# Reading the interface between a nanobody and a VOC family protein

The target, a VOC family protein from Rhodospirillales: MAKKVAPVPKGYRTVTPSLVVRGADAALGFYADVFGAEVLSRTYAEDEVTVLHAEMKIGNSIVVVSDELPAFGIWSPLAYGGSAVAQHLYVANVDEIWEHAVDAGCTVLVPLADTLYGERFAKVVDPFGHVWSMSKRIPAPKAEDIKAKTQAEGFSIYEPVGNREEQPYPTADGTQTESETAAA

The starting nanobody (VHH): ELQLVESGGGLVQAGGSLTVSCAASGFGFRYFQMGWSRQAPGKERELVAAIDHKGITNYADTVKGRFTISRDNAKNTLYLQMNSLKPEDTAMYYCAASHRPSRRLRVEPYDYWGQGTQVTVSG

Predicted starting complex, target first:
Amino acid sequence: MAKKVAPVPKGYRTVTPSLVVRGADAALGFYADVFGAEVLSRTYAEDEVTVLHAEMKIGNSIVVVSDELPAFGIWSPLAYGGSAVAQHLYVANVDEIWEHAVDAGCTVLVPLADTLYGERFAKVVDPFGHVWSMSKRIPAPKAEDIKAKTQAEGFSIYEPVGNREEQPYPTADGTQTESETAAA
Amino acid sequence: ELQLVESGGGLVQAGGSLTVSCAASGFGFRYFQMGWSRQAPGKERELVAAIDHKGITNYADTVKGRFTISRDNAKNTLYLQMNSLKPEDTAMYYCAASHRPSRRLRVEPYDYWGQGTQVTVSG
């Protein structure tokens, strides 16, 4: 009898992110430093610098990382001018991860702030061109406080990069009527 | 965006020593392969030293044993210590950064460049 091989490896999900990066060995270090990624495996090409395949674990999730292979038409976001895909991280320590991301050289798309949808949320682009969003769940504001804020400020989940003022964020209980709620 | 600014160039007598440095600002210095290149008048730019994100170094044969590349990731600074300088080391020295490490000394993978610092070795 032929050996059975499970279609989905244990600890993986049917949909598993597979990121192409320019400089994957350095990117794995970046993801370990910023997101607490644990590198599970890493396979180099003959040149001993190109990563053909790597797997890392962030929390309970596996992410595949590999280098560009231009000869095979495999490119990273840096070759395309960006990525339309964001990887979202649900994390308890969102403030710490946010600070690590900025310090490690991420570009801020959405600054860290509490949202009207019960999340403390941020979005960045990493130095390799991949988009990451991150959030911590928080208690949602009461409906009446959301309505008053929306009527006073207009509804916005996001602020454009560079337009965020140095204003205090509303508290999670929704009591602040003049402050802008940060996007999520 | 990574910005690179060189300093420390100058005039030095043959046999002397000089250290040039490169201050990086912006983001992600520790994750780049860094390099020093030089260009003498009438010659093409050549990469003379490189150091990857793990600290592994590589040198052109023309400078091996005389030049030492190093990096301080805490200060976001790249260094080139040049000893036993010769008149043929006279050039504009450029700091460079690349996303992709290589064991070969080539300028093409480098995406970010500084403005250069002049090193002149009088004989």
């Amino acid at each position: 009898m032929a050996k059975k091989v499970a279609p989905v490896p244990k600890g993986y999900r049917t949909v598993t992110p597979s990121l192409v990066v320019r400089g994957a060995d350095a990117a794995l270090g970046f993801y370990a430093d910023v997101f607490g990624a644990e590198v599970l495996s890493r396979t180099y090409a003959e040149d001993e610098v190109t990563v053909l395949h790597a797997e890392m674990k962030i929390g309970n999730s596996i992410v595949v990382v590999s280098d560009e292979l231009p000869a095979f038409g495999i490119w990273s976001p840096l070759a395309y001018g960006g990525s339309a895909v964001a990887q979202h991280l649900y994390v308890a320590n969102v403030d710490e991860i946010w600070e690590h991301a900025v310090d490690a050289g991420c570009t801020v798309l959405v600054p860290l702030a509490d949202t009207l949808y019960g999340e403390r949320f941020a979005k960045v682009v990493d130095p390799f061109g991949h988009v990451w969003s991150m959030s911590k769940r928080i208690p949602a504001p009461k409906a009446e406080d959301i309505k008053a804020k929306t009527q006073a400020e207009g509804f916005s989940i996001y602020e454009p990069v560079g337009n965020r003022e140095e204003q205090p964020y509303p508290t999670a209980d929704g009591t602040q009527t003049e402050s802008e709620t940060a996007a999520a | 965006e990574l910005q690179l600014v060189e300093s420390g160039g100058g005039l030095v007598q043959a046999g002397g020593s000089l250290t040039v440095s490169c201050a990086a600002s912006g983001f992600g210095f520790r994750y780049f392969q860094m390099g020093w290149s030089r260009q003498a008048p009438g010659k093409e730019r050549e990469l003379v030293a490189a150091i990857d994100h793990k600290g592994i170094t590589n040198y052109a044969d023309t400078v091996k044993g005389r030049f030492t590349i190093s990096r301080d990731n805490a200060k976001n600074t790249l260094y080139l210590q040049m000893n036993s300088l010769k008149p043929e080391d006279t050039a504009m020295y450029y700091c460079a950064a690349s996303h992709r490490p290589s064991r070969r000394l080539r300028v093409e993978p480098y995406d970010y460049w500084g403005q250069g610092t002049q090193v002149t070795v009088s004989g």

The site combined a helical surface of the target, including D25, A26, F30 and D33, with loops carrying R22, V49, E68 and G105. Acidic side chains thus shared the surface with an arginine and some nonpolar patches, and the nanobody approached it with all three CDR loops. Residues are numbered sequentially along each chain, with no antibody numbering scheme applied.

Every structure and binding outcome described here was computed rather than measured.

## Step 1: H53F and H99Y

Together, H53F in CDR2 and H99Y in CDR3 made predicted binding much weaker than in the starting design. The binder's H53 had hydrogen-bonded to target D25 while lying against D25 and A26, and H99 had rested on target R22 and L78. The variant could not be placed reliably on the target.

Phenylalanine cannot supply that hydrogen bond, and tyrosine needs more room than histidine, so either mutation could have been responsible. The starting sequence remained the working design.

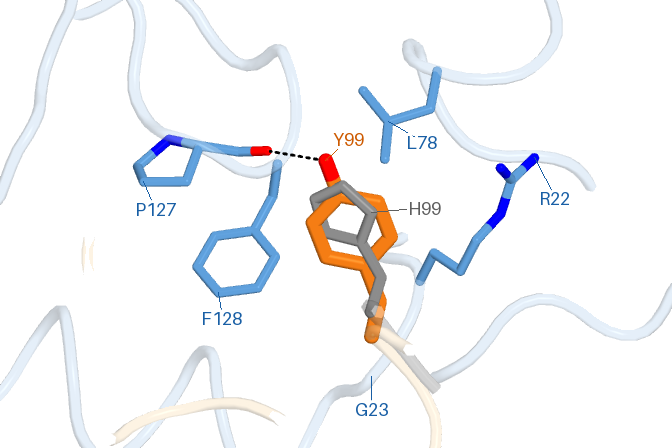
H99Y is shown near target R22, L78, P127 and F128, with the old side chain in gray, the new one in orange and the target's residues in blue. Only one of the repeated predictions is pictured each time, with dashes for its possible hydrogen bonds; the discussion ignores those that don't recur across predictions.

## Step 2: D111E

The CDR3 variant D111E was set against the working design, and its predicted binding was superior. The aspartate had only grazed target R22, whereas glutamate, longer by a methylene, formed a salt bridge with it.

Elsewhere in the loop, binder H99 gained a hydrogen bond to the backbone of target P127 and packing against F128, and binder P101 settled onto target V49. The extra reach may have helped seat CDR3 as a whole. D111E was carried forward.

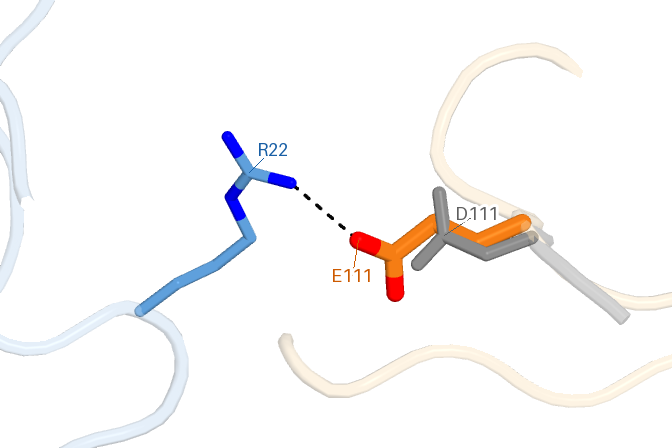
D111E is shown beside target R22.

## Step 3: Y31Q

The CDR1 variant Y31Q was predicted to perform far worse than the working design. The tyrosine had leaned on target F30 and hydrogen-bonded to target D33, but with glutamine no dependable binding arrangement emerged. Glutamine can still donate hydrogen bonds, so the missing ring or the shorter reach probably mattered. Y31 was retained.

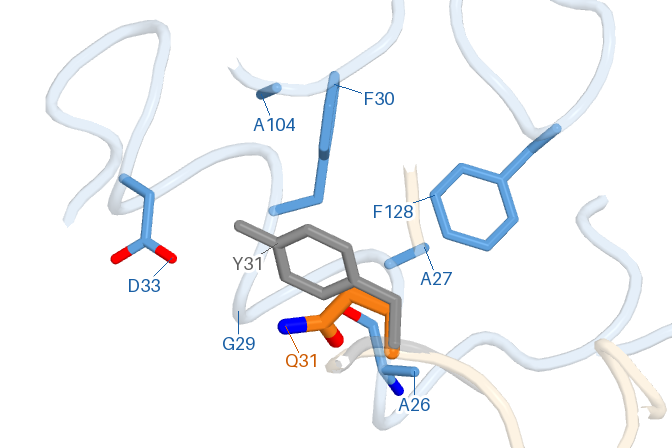
Y31Q, laid onto the earlier design's pose, is shown with target A26, F30, D33 and F128.

## Step 4: F27Q

F27Q in CDR1 made no appreciable difference to predicted binding. Both phenylalanine and glutamine lay against target G105, which suggests that this contact with a loop glycine did not require an aromatic ring. The working design kept F27.

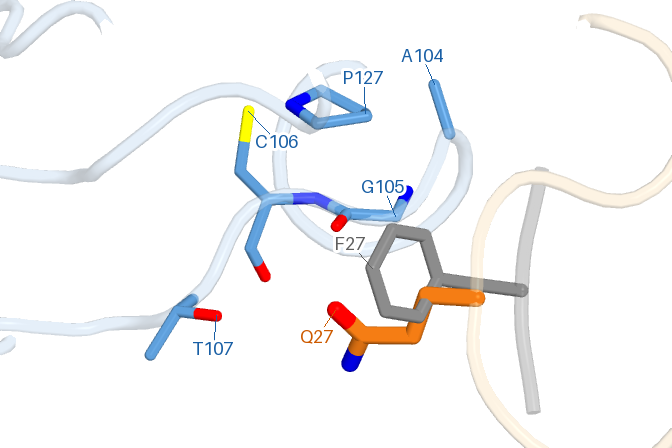
F27Q is shown near target A104, G105 and P127.

## Step 5: F29I and P109L

Compared with the working design, the variant carrying F29I in CDR1 and P109L in CDR3 showed superior predicted binding. Neither position touched the target consistently, before or after, although binder K54 picked up a hydrogen bond to target Y44.

The contacts do not really explain the gain. A different hydrophobic shape at 29, or release of the proline's backbone constraint at 109, might have adjusted the loops, but the two were not tested separately. Both were carried forward.

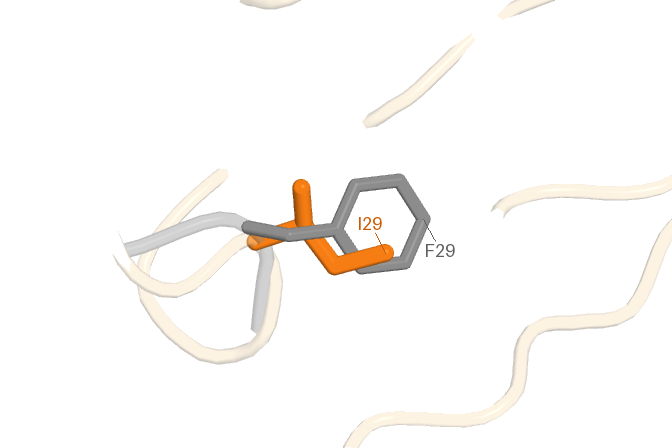
F29I is shown with no target residue close enough to be drawn.

## Step 6: G28T and R30K

With G28T and R30K in CDR1, the nanobody was predicted to perform better than the working design. Binder G28 had scarcely reached target A104, while threonine hydrogen-bonded to that residue's backbone. Lysine at 30 preserved the salt bridge that arginine had made with target D33. Nearby, binder F27 lost a packing contact with target P127.

The new hydrogen bond is a plausible source of the improvement, though the lysine may also have contributed. Both mutations joined the working design.

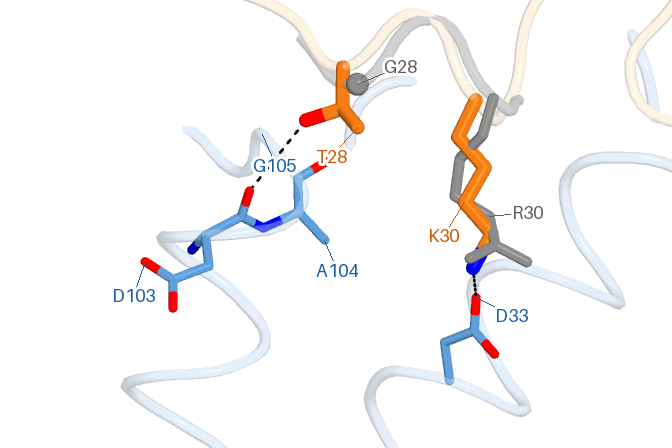
G28T and R30K are shown with target D33, D103, A104 and G105.

## Step 7: Y31I

Y31I made predicted binding much weaker. In the working design, this CDR1 tyrosine lay against target F30 and D33 and hydrogen-bonded to the latter. The isoleucine variant found no convincing position on the target.

Isoleucine is short and branched and has no polar tip. Taken with Y31Q, this suggests that neither hydrophobicity nor hydrogen-bonding capacity was enough by itself. The mutation was dropped.

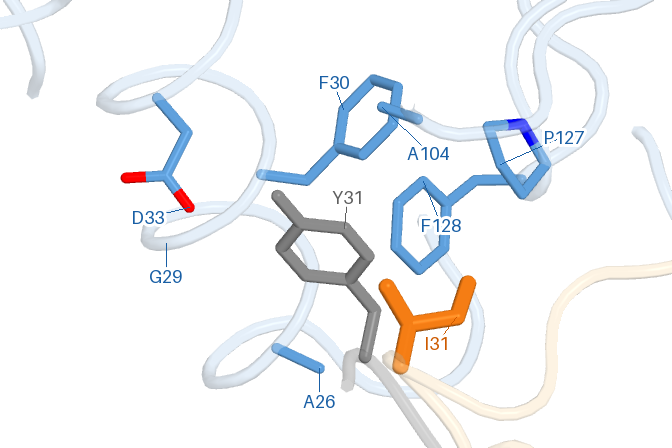
Y31I is shown among target A26, G29, F30 and D33.

## Step 8: H53L and H99L

When the variant with H53L in CDR2 and H99L in CDR3 was set against the working design, its predicted binding was markedly inferior. Binder H53 had been hydrogen-bonded to target D25. H99 had been nestled against target R22, L78 and F128, with a hydrogen bond to the backbone of P127. The new complex was too uncertain for its contacts to be read.

Leucine is roughly comparable to histidine in size but lacks its flat ring and polar nitrogens. As in step 1, both histidines changed at once, so the loss cannot be assigned to either. Both stayed in the working design.

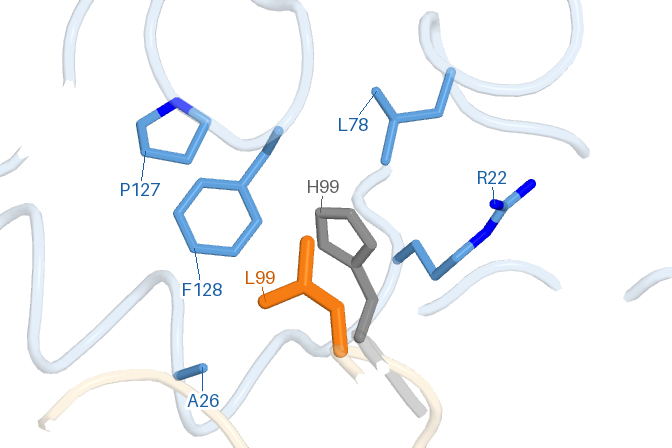
H99L is shown with target R22, L78, P127 and F128.

## Step 9: K54L and P101I

The variant combining K54L in CDR2 with P101I in CDR3 fared far worse than the working design in the predictions. Binder K54 had formed a salt bridge with target D25, and P101 had sat against target V49. After the changes, there was no well-defined binding mode.

Leucine removed a positive charge next to an acidic residue. Isoleucine could in principle pack against a valine, but it would not constrain the loop as proline does. Either effect could account for the result, and neither mutation was kept.

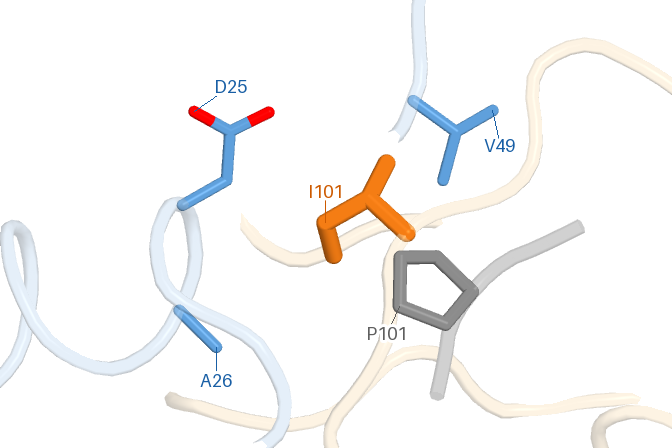
P101I is shown near target D25, A26 and V49.

## Step 10: E111D

E111D in CDR3 made predicted binding weaker. The glutamate's salt bridge to target R22 disappeared, and aspartate made no lasting contact in its place. This reversed step 2 in a later background and supported the same interpretation: with the charge unchanged, side-chain length appeared to decide the interaction. E111 stayed.

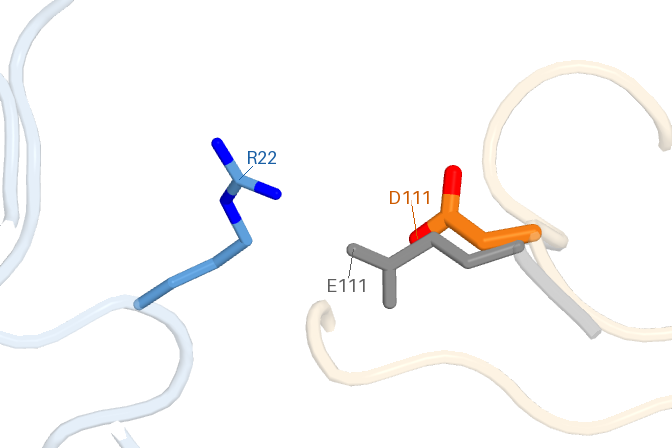
E111D is shown beside target R22.

## Step 11: Y31L and R100K

Set against the working design, the variant with Y31L in CDR1 and R100K in CDR3 had far inferior predicted binding. Binder Y31 had engaged target F30 and D33. R100 had formed a salt bridge with target E68 while lying against target R22, despite their like charges. No trustworthy placement was obtained for the variant.

Given the single mutations at 31, losing the tyrosine may have been sufficient. Lysine also lacks the flat guanidinium group that lets arginines stack, but its own effect remains unknown. The working design was unchanged.

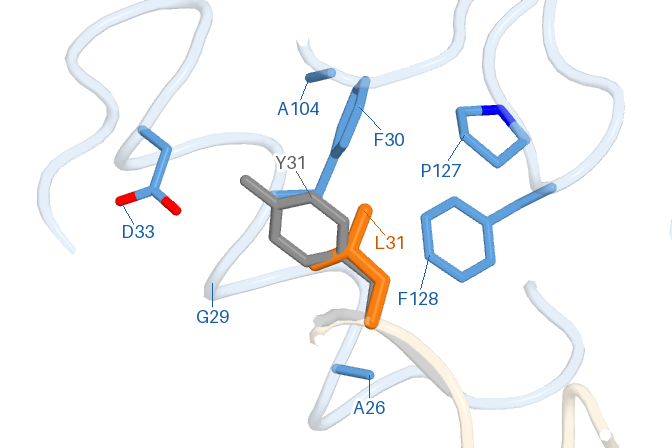
Y31L, laid onto the earlier design's pose, is shown with target G29, F30, D33 and A104.

## Step 12: K30S and Y31F

The CDR1 variant with K30S and Y31F was predicted to perform much worse than the working design. Both original residues had engaged target D33, K30 through a salt bridge and Y31 through packing and a hydrogen bond. The variant did not settle into a credible complex.

Serine has no charge and phenylalanine has no hydroxyl, so D33 probably lost its polar partners even though a ring remained at 31. The pair was not carried forward.

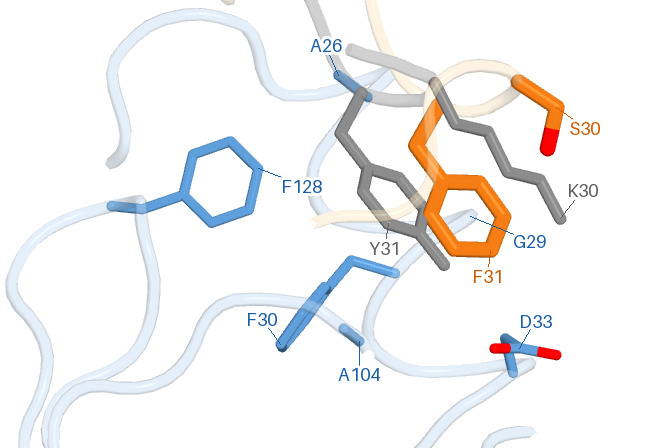
Y31F and K30S are shown near target A26, G29, F30 and D33.

## Step 13: Y31D and F32Y

Y31D and F32Y, neighbours in CDR1, together made predicted binding much weaker. Binder Y31 had been seated against target F30 and D33, whereas F32 had only brushed target P127. How the variant would sit on the target was left unresolved.

Aspartate at 31 removes the ring and would put a negative charge near D33. That seems the likelier cause, although F32Y was not tested alone. Both mutations were set aside.

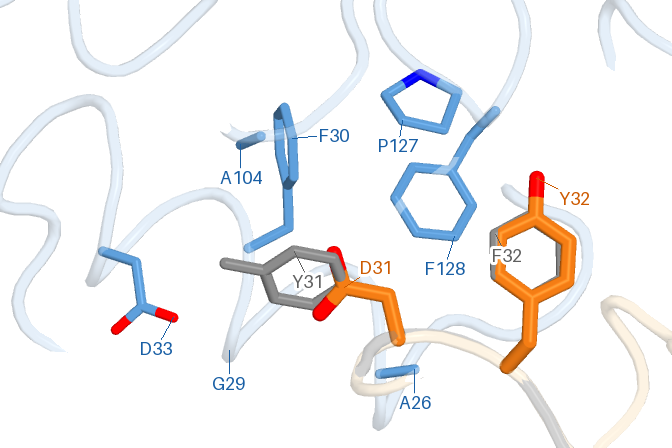
Y31D and F32Y, laid onto the earlier design's pose, are shown with target F30, D33, P127 and F128.

## Step 14: H99K and R103V

The CDR3 variant with H99K and R103V was compared with the working design, and its modelled binding was greatly inferior. Binder H99 had fitted against target R22, L78 and F128 and bonded to the P127 backbone. R103 had paired with target E48 and rested on V49. The prediction gave no reliable interface for the variant.

Lysine at 99 would bring a flexible, positively charged chain close to R22, and valine at 103 cannot form a salt bridge. Either could have been costly, and neither was adopted.

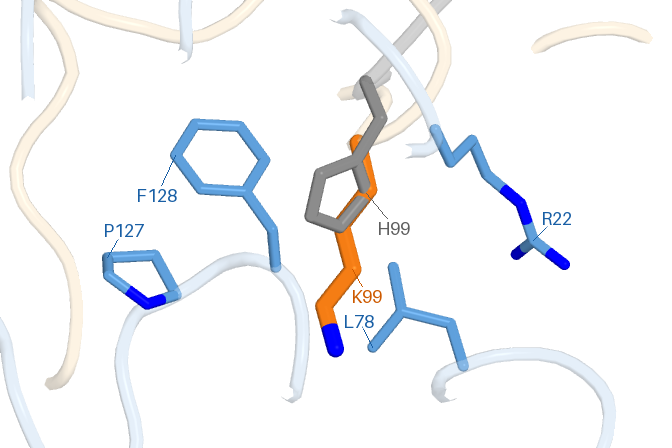
H99K, laid onto the earlier design's pose, is shown with target R22, L78, P127 and F128.

## Step 15: Y31F and R103K

With Y31F in CDR1 and R103K in CDR3, the nanobody was predicted to perform far worse than the working design. Here the new contacts could be read. Binder F31 still lay against target F30 but lost both the hydrogen bond and the packing with D33. K103 kept the salt bridge to target E48 and packed against it, but gave up the contact with V49.

The result fits an important role for the tyrosine hydroxyl, though the change at 103 may share responsibility. The working design kept Y31 and R103.

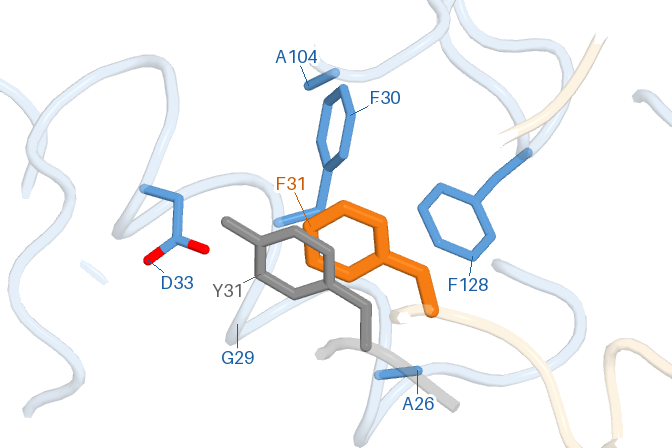
Y31F is shown with target A26, F30, D33 and F128.

## The final design

The best design of the series was the one from step 6: ELQLVESGGGLVQAGGSLTVSCAASGFTIKYFQMGWSRQAPGKERELVAAIDHKGITNYADTVKGRFTISRDNAKNTLYLQMNSLKPEDTAMYYCAASHRPSRRLRVELYEYWGQGTQVTVSG

It differed from the start by G28T, F29I, R30K, P109L and D111E. Its predicted binding was far better than that of the starting nanobody, and its interface was modelled with confidence.

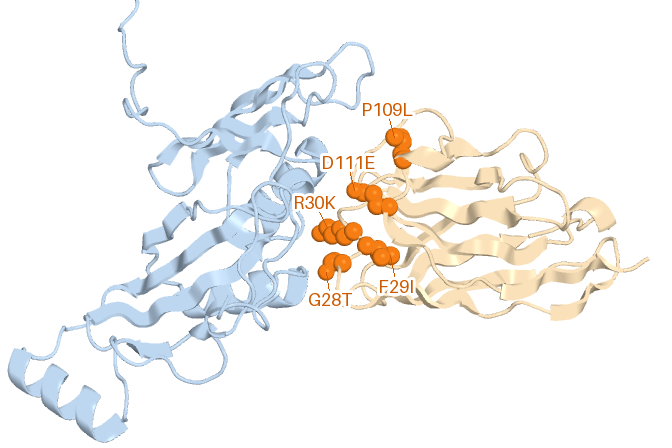
The whole final complex is shown with the target in pale blue, the binder in pale orange and the side chains that differ from the start as orange spheres.

## What this target wants from a binder

In CDR1, the predictions favor tyrosine at 31, with a ring for target F30 and a hydroxyl for D33. Beside it, they favor a positive residue at 30, also facing D33, together with threonine at 28 for the backbone of target A104. Position 27 accepted either phenylalanine or glutamine. Binder I29 and L109 were favored as a pair, apparently through an indirect effect.

In CDR3, the clearest predicted preference is for glutamate at 111, long enough to reach target R22. The best model also places H99 against target R22, L78, P127 and F128, R100 against E68, P101 against V49, and R103 against E48 and V49. In CDR2, H53 and K54 offer target D25 a hydrogen bond and a positive charge. Apart from E111, these residues were changed only in paired mutations, so their individual importance is less certain.

The predictions argue against replacing Y31, shortening E111, exchanging both histidines for leucines or larger aromatics, or combining mutations that strip the target's acidic residues of their partners. Even conservative substitutions deserve caution here, since a methylene at 111 was enough to change predicted binding.